# A nanobody against an Apibacter leucine-rich repeat protein

Target, a leucine-rich repeat protein from an unclassified Apibacter (possibly one domain of it): TPFNGNVILPPNLKEIPNLMFSQFTGSVTLPAALETIEHKAFLLAKIDKLDFSSTPNLNTIKDRAFEALEITSNNNTLDFSKNLKLTSFIPN

Starting nanobody (VHH): QVQLVESGGGLVRTGGSLRLSCAASGSISSEHIMKWYRQAPGLQREWIATINSDGIVVYASSVEGRFTGSRENEETVYLYLNNLEPEDTAVYYCEVLDGDTERPYWGQGTQVTVSS

Predicted structure:
Amino acid sequence: TPFNGNVILPPNLKEIPNLMFSQFTGSVTLPAALETIEHKAFLLAKIDKLDFSSTPNLNTIKDRAFEALEITSNNNTLDFSKNLKLTSFIPN
Amino acid sequence: QVQLVESGGGLVRTGGSLRLSCAASGSISSEHIMKWYRQAPGLQREWIATINSDGIVVYASSVEGRFTGSRENEETVYLYLNNLEPEDTAVYYCEVLDGDTERPYWGQGTQVTVSS
């Protein structure tokens, strides 16, 4: 049975661990201090929106982090235009 | 083929403490993540904590500072529940998500009851 919820991650958390939101359904408020999104962190998740404009320190997105992710909002896209420190990202 | 058993629940007074454990048996990937949830009667299941394979723990804000997660080994994690309040009364569940098969496994839950 899929997990449902509204998760507000601690604002000082620098890392979303591997598999953390795999198969999660709901909403996630990302930490302002976020630096790394680990392997498969959002695998098969169904998220209403992910706002990366509030995570300026994000610098690393590991493989398969967004594999099969469904964004249920109107734009269905991830926007990294404000993530100027992003140095390691392999989109698939 | 993976079985999870939670234990350590019980009846405790407000302000008390418990240690919950979750033990996995069977074949699980060395890359896996273990999560604690709770569910009070009539409410949706609430995520409490996530413990990755390296022992890094992330907590829900509702329990941060009162609950501590730890990993003993690849198969066993603990959740230390401190300063318990009646609102913490719930069945506590463990989930393991296997990184290779991407399949979740759930335990049967352990009841925690906090009396005033």
């Amino acid at each position: 049975t899929p997990f449902n919820g509204n998760v507000i991650l601690p604002p000082n958390l620098k890392e979303i661990p591997n598999l953390m939101f795999s198969q999660f359904t709901g909403s996630v408020t990302l930490p302002a201090a976020l630096e790394t999104i680990e392997h498969k962190a959002f695998l098969l998740a169904k998220i209403d929106k992910l706002d990366f404009s509030s995570t300026p320190n994000l610098n690393t997105i590991k493989d398969r982090a967004f594999e099969a992710l469904e964004i249920t909002s109107n734009n269905n896209t991830l926007d990294f235009s404000k993530n100027l420190k992003l140095t390691s990202f392999i989109p698939n | 083929q993976v079985q999870l058993v939670e234990s350590g629940g019980g009846l405790v007074r407000t302000g008390g403490s418990l240690r919950l454990s979750c033990a996995a048996s069977g074949s699980i990937s060395s890359e896996h993540i273990m999560k604690w949830y709770r569910q009070a009667p009539g409410l949706q299941r609430e995520w409490i904590a996530t413990i990755n394979s390296d022992g890094i723990v992330v907590y829900a804000s509702s329990v941060e500072g009162r609950f501590t997660g730890s990993r003993e080994n690849e198969e066993t994690v603990y959740l230390y529940l401190n300063n318990l309040e009646p609102e913490d009364t719930a069945v506590y569940y463990c989930e393991v998500l296997d990184g290779d098969t991407e399949r979740p496994y759930w335990g049967q839950g352990t009841q925690v009851t906090v009396s005033s």

The site consisted mostly of target loops. Nanobody CDR1 and CDR2 lay against a hydrophobic patch around target Pro17, Leu19 and Met20, CDR3 met Ser22, Gln23, Lys40, Leu43 and Arg64, and the framework rested on Phe3 and Val7. Numbering is sequential along each chain, without an antibody scheme, and all mutations were in the nanobody. Every structure and effect on binding here was computed, and none was measured.

## The Lys40 edge and the Met20 patch

Ile33 to Leu in CDR1, with Glu102 to Tyr in CDR3, was predicted to diminish binding. Ile33 had packed on target Leu19, and Glu102 had formed salt bridges with target Lys40 and Arg64, which tyrosine cannot do. The mutant could not be placed reliably, and the starting design remained the current lead.

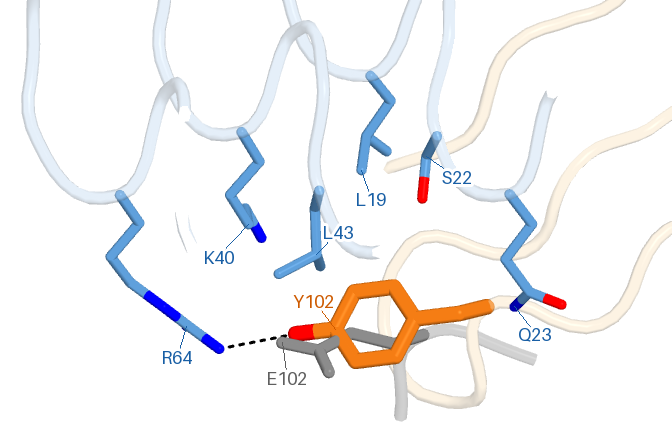
Glu102 to Tyr near target Gln23, Lys40, Leu43 and Arg64, with the old side chain gray, the new one orange and target residues blue. Here and below, any dashes link polar atoms that lie close in one sampled model; a bond that most other predictions lack is treated as absent in the text.

Thr50 to Asn in CDR2, with Glu102 to His, gave stronger predicted binding. Thr50 had packed on target Met20, whereas the Asn50 amide hydrogen-bonded to its backbone. His102 gave up both salt bridges but kept a backbone hydrogen bond to target Gln23 and packed on Leu43 and Leu44. The salt bridges thus seemed dispensable, and this pair became the current lead.

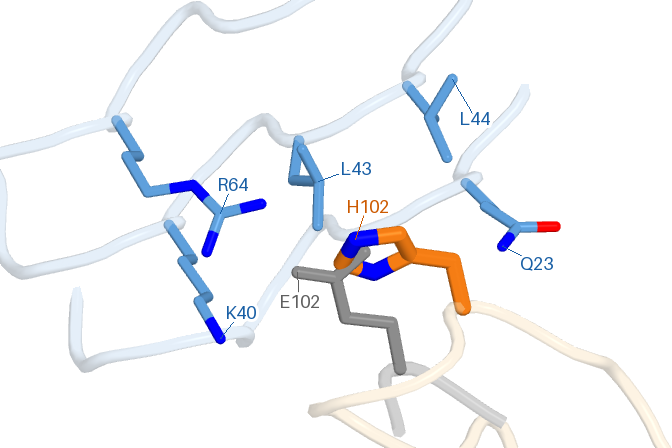
Glu102 to His beside target Gln23, Lys40, Leu43, Leu44 and Arg64.

Asn52 to Lys and Val58 to Trp, both in CDR2, were predicted to be severely damaging. Asn52 had hydrogen-bonded to target Asn18 and packed on Met20, while Val58 had sat against Leu9, Met20 and Phe21. No dependable pose emerged, perhaps because the larger side chains crowded the patch.

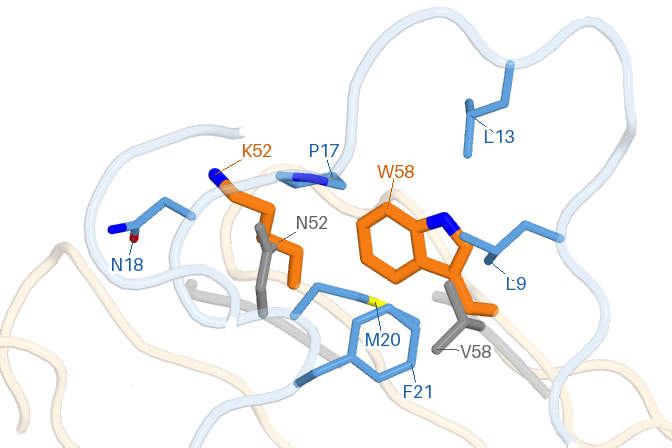
Val58 to Trp and Asn52 to Lys around target Leu9, Asn18, Met20 and Phe21.

With Ile33 to Arg and Val58 to Asn, predicted binding was much weaker. Ile33 had covered target Leu19 and Met20, and Val58 the adjoining hydrophobic surface. The placement was uncertain, but burying a charge or an amide against such residues is usually costly.

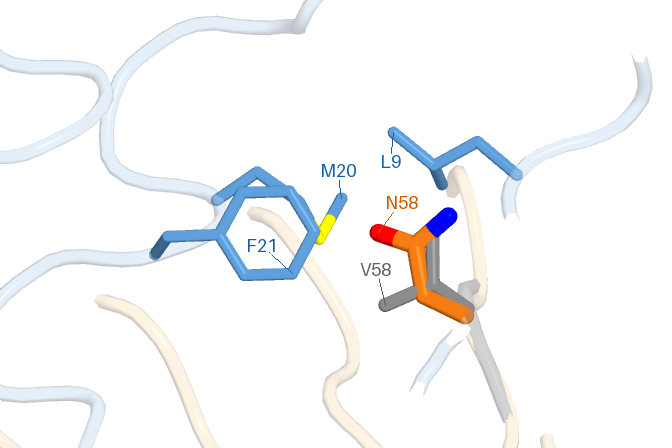
Val58 to Asn, overlaid on the earlier pose, with target Leu9, Met20 and Phe21.

Ile33 to Leu, with Ser53 to Ile in CDR2, was predicted to be tolerated, leaving binding about level. Leucine packed on target Leu19 and Met20 as isoleucine had. Ser53 had only grazed Asn18, and Ile53 found no consistent partner. The current lead was retained.

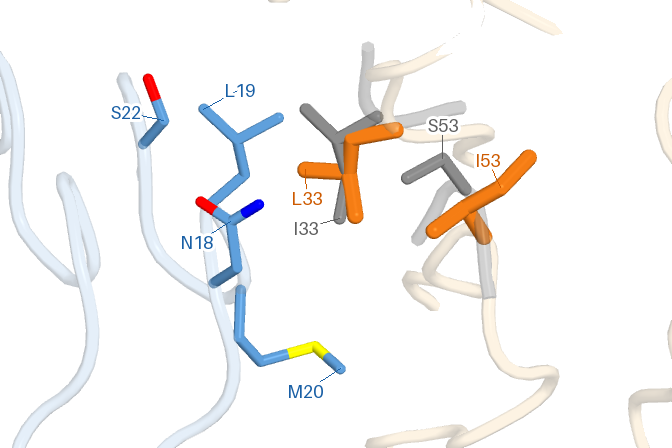
Ile33 to Leu and Ser53 to Ile near target Asn18, Leu19 and Met20.

Asn52 to Phe, with Pro104 to Asp in CDR3, weakened predicted binding, and the complex could not be modelled with confidence. A phenyl ring cannot reproduce the asparagine's hydrogen bond to target Asn18. Pro104 had made no lasting contact, though replacing it could have altered the loop.

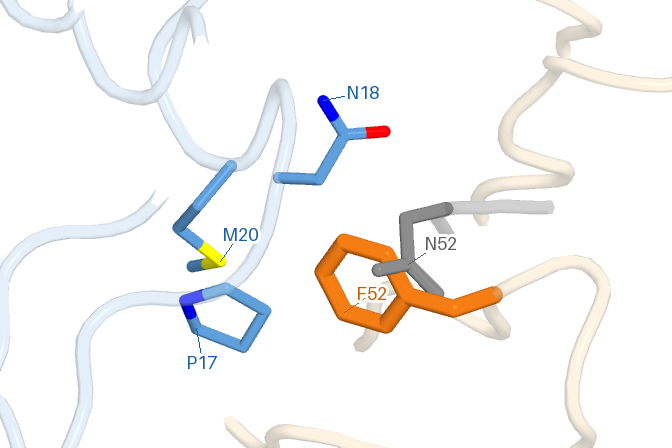
Asn52 to Phe beside target Pro17, Asn18 and Met20.

## Ser22, Gln23 and their neighbors

Ile33 to Leu, with Leu97 to Glu in CDR3, was predicted to boost binding. Leu33 again covered target Leu19 and Met20. Leu97 had only packed on the polar Ser22 and Gln23, whereas Glu97 hydrogen-bonded to both. Since Leu33 had appeared in a neutral pair, the glutamate was the likelier cause. Both mutations entered the current lead.

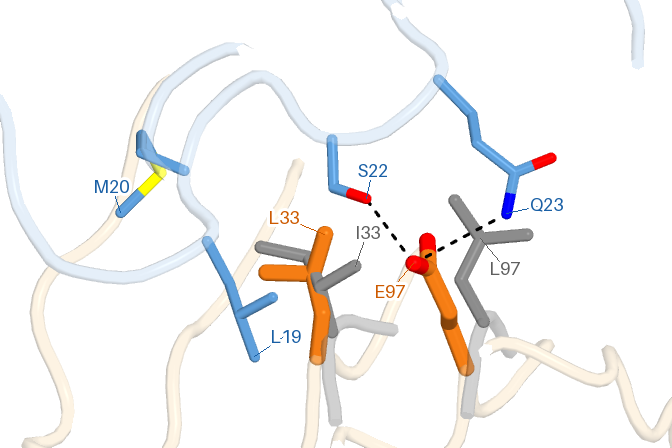
Leu97 to Glu and Ile33 to Leu with target Leu19, Met20, Ser22 and Gln23.

Leu33 to Tyr and Glu97 to Gln made predicted binding far weaker, with no trustworthy pose. Tyrosine may have been too bulky for the space over target Leu19 and Met20. Glutamine kept glutamate's length but is a weaker hydrogen-bond acceptor, which may have mattered at Ser22 and Gln23.

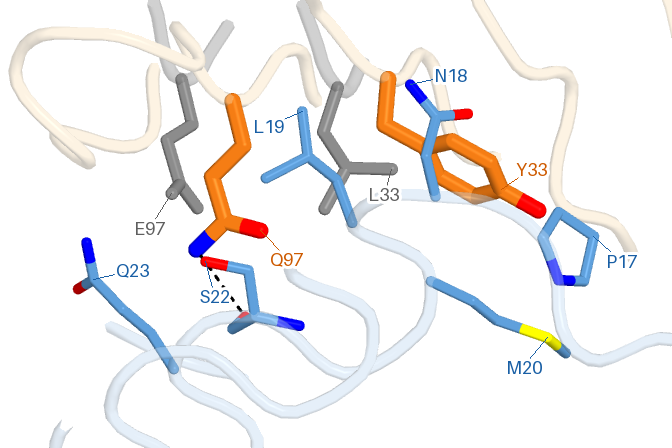
Leu33 to Tyr and Glu97 to Gln with target Leu19, Met20, Ser22 and Gln23.

Val58 to Ile with Glu97 to Asp was predicted to be damaging. Ile58 kept valine's packing on target Leu9, Met20 and Phe21, but the shorter Asp97 hardly reached Ser22 and Gln23. Nanobody His102 also lost its backbone bond to Gln23, although Asp100 gained a salt bridge to target Lys40. Reach at position 97 probably mattered as well as charge.

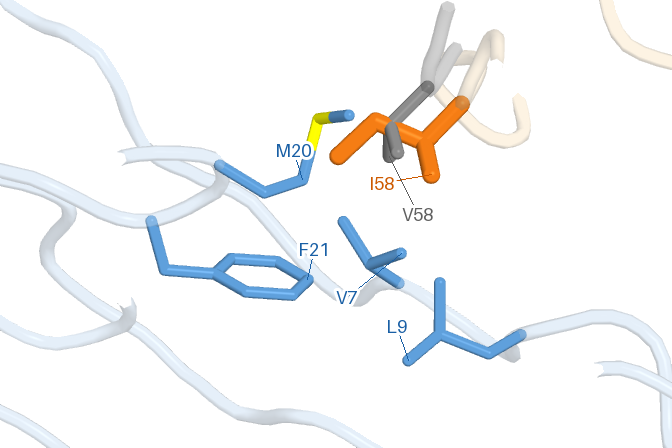
Val58 to Ile against target Val7, Leu9, Met20 and Phe21.

Val57 to Thr in CDR2, with His102 to Glu, was predicted to diminish binding sharply. Val57 had merely brushed target Met20, while His102 had packed on Lys40 and Leu43. Glutamate had formed salt bridges here in the starting design, yet this mutant had no reliable pose, so charge pairing alone was a poor guide.

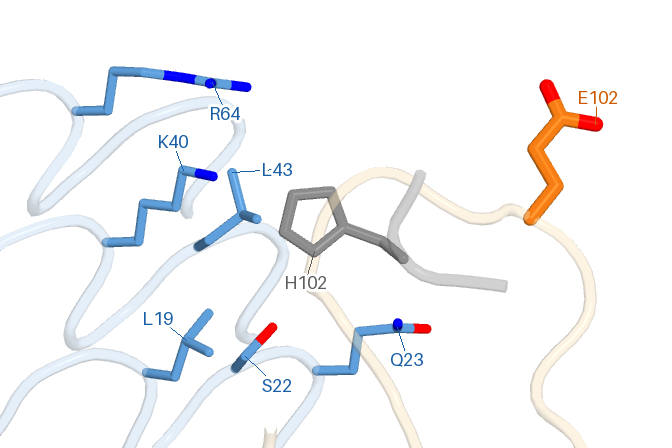
His102 to Glu, overlaid on the earlier pose, near target Gln23, Lys40, Leu43 and Arg64.

Tyr59 to Leu in CDR2, with Pro104 to Leu, was predicted to be advantageous. Position 59 scarcely touched target Val7 before or after, but Leu104 packed on Gln23, where proline had made no steady contact. Framework Tyr37 and Arg45 also gained packing on target Phe3, and Trp47 on Gly5. The pair was carried forward as the current lead.

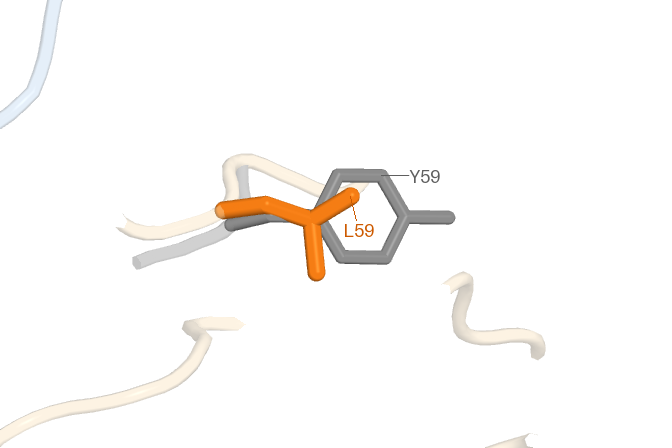
Tyr59 to Leu, with no target residue close enough to be drawn.

## The rims near Leu43 and Pro17

Predicted binding was weaker with His32 to Ile in CDR1 and His102 to Asp. Position 32 stayed at the fringe of target Leu19. Asp102 kept the backbone bond to Gln23 and touched Leu44, but lost histidine's hydrogen bond to Lys40 and its packing on Lys40 and Leu43. Those losses may explain the decline.

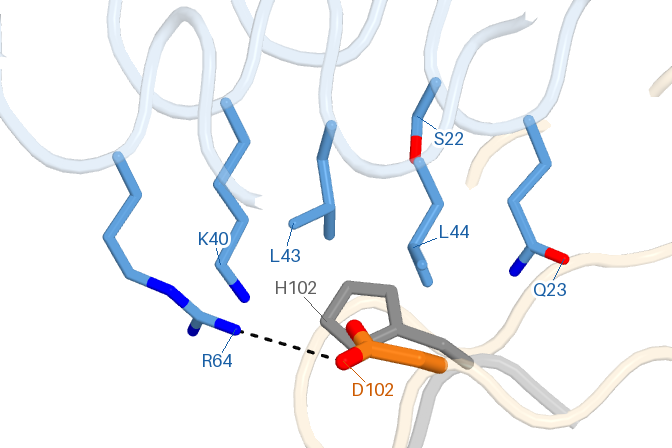
His102 to Asp near target Gln23, Lys40, Leu43, Leu44 and Arg64.

Glu31 to Met in CDR1, with Ile56 to Leu in CDR2, was predicted to be highly damaging. Leu56 packed on target Pro17 and Met20 just as isoleucine had. Glu31 had hydrogen-bonded to target Asn18 and packed on Leu19, while methionine only rested on Asn18. That pointed to position 31, without isolating it.

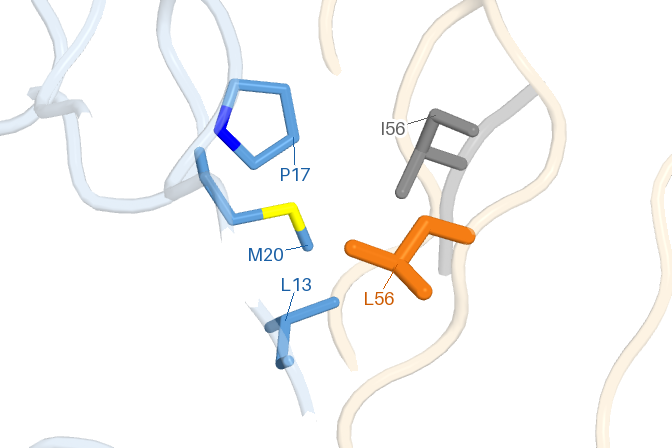
Ile56 to Leu beside target Leu13, Pro17 and Met20.

His32 to Ile with His102 to Lys diminished predicted binding. Ile32 again made little contact. Lys102 formed a salt bridge with target Glu67, but lost the contacts with Lys40 and brought its positive charge close to Arg64. Neither charge seemed to replace histidine well, although the shared Ile32 could have contributed to both declines.

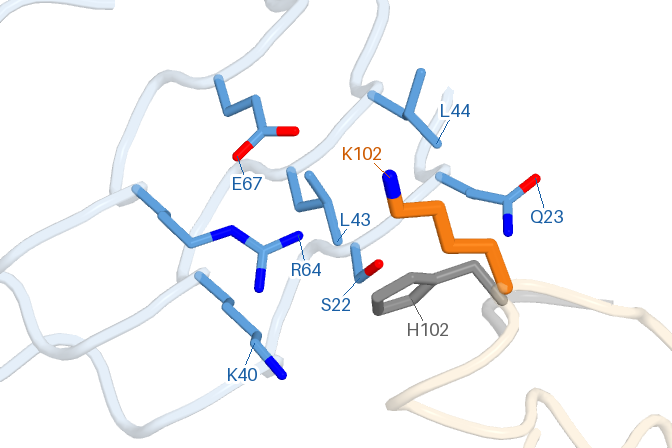
His102 to Lys among target Lys40, Leu43, Leu44, Arg64 and Glu67.

Asp54 to Val and Ile56 to Phe, both in CDR2, left predicted binding essentially unchanged. Val54 lost aspartate's marginal contact with target Asn18. Phe56 added Leu13 to the packing on Pro17 and Met20, so a ring appeared to fit, but the pair was not kept.

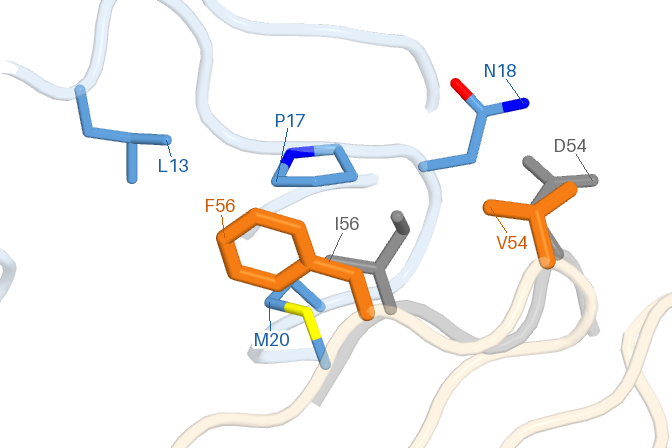
Ile56 to Phe and Asp54 to Val near target Leu13, Pro17, Asn18 and Met20.

Ile56 to Tyr with Leu104 to Asn was predicted to boost binding. Tyr56 left target Met20 but stayed on Pro17 and hydrogen-bonded to Glu15, which phenylalanine could not do. Asn104 replaced packing on Gln23 with a hydrogen bond, and nanobody Glu31 gained a salt bridge to target Lys40. These polar contacts plausibly outweighed the loss of Arg45 and Trp106 packing on target Phe3 and of the His102 bond to Lys40. This mutant became the current lead.

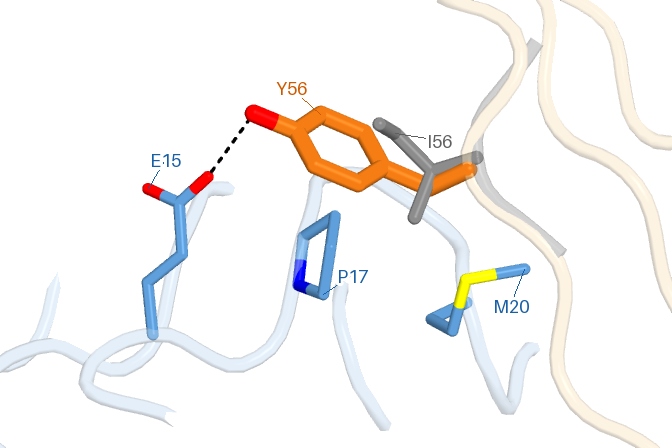
Ile56 to Tyr with target Glu15, Pro17 and Met20.

## What the target wants from a binder

That last mutant was the best design, with a confidently modelled interface and far stronger predicted binding than the start. It carried Leu33, Asn50, Tyr56, Leu59, Glu97, His102 and Asn104.

Final nanobody: QVQLVESGGGLVRTGGSLRLSCAASGSISSEHLMKWYRQAPGLQREWIANINSDGYVVLASSVEGRFTGSRENEETVYLYLNNLEPEDTAVYYCEVEDGDTHRNYWGQGTQVTVSS

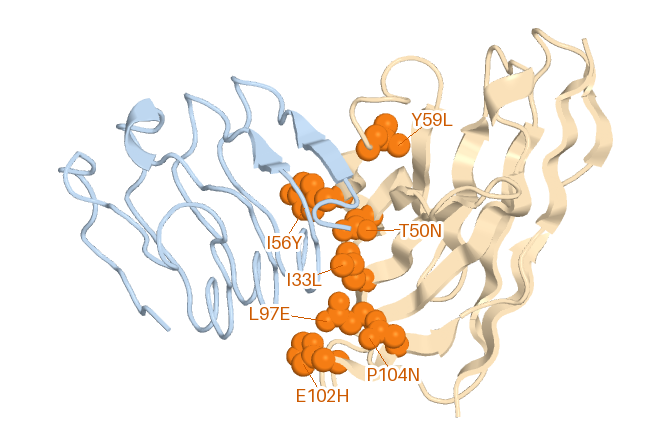
The final complex, with the target pale blue, the nanobody pale orange and side chains that differ from the start as orange spheres.

Because mutations came in pairs, preferences at single positions remain inferences. The predictions favor modest aliphatic side chains at nanobody positions 33 and 58, over target Leu19, Met20 and Phe21, with framework Trp47 on target Gly5, Val7 and Phe24. Around this core they favor hydrogen bonds: Glu31 and Asn52 to target Asn18, Asn50 to the Met20 backbone, and Tyr56 to Glu15. In CDR3 they favor a full-length glutamate at 97 for target Ser22 and Gln23, asparagine at 104 for Gln23, and histidine at 102 against Lys40 and Leu43.

They disfavor aromatic or polar replacements at 33 and 58, larger residues at 52, methionine at 31, a shortened or neutralized Glu97, and tyrosine or a charged side chain at 102, even when a salt bridge is available.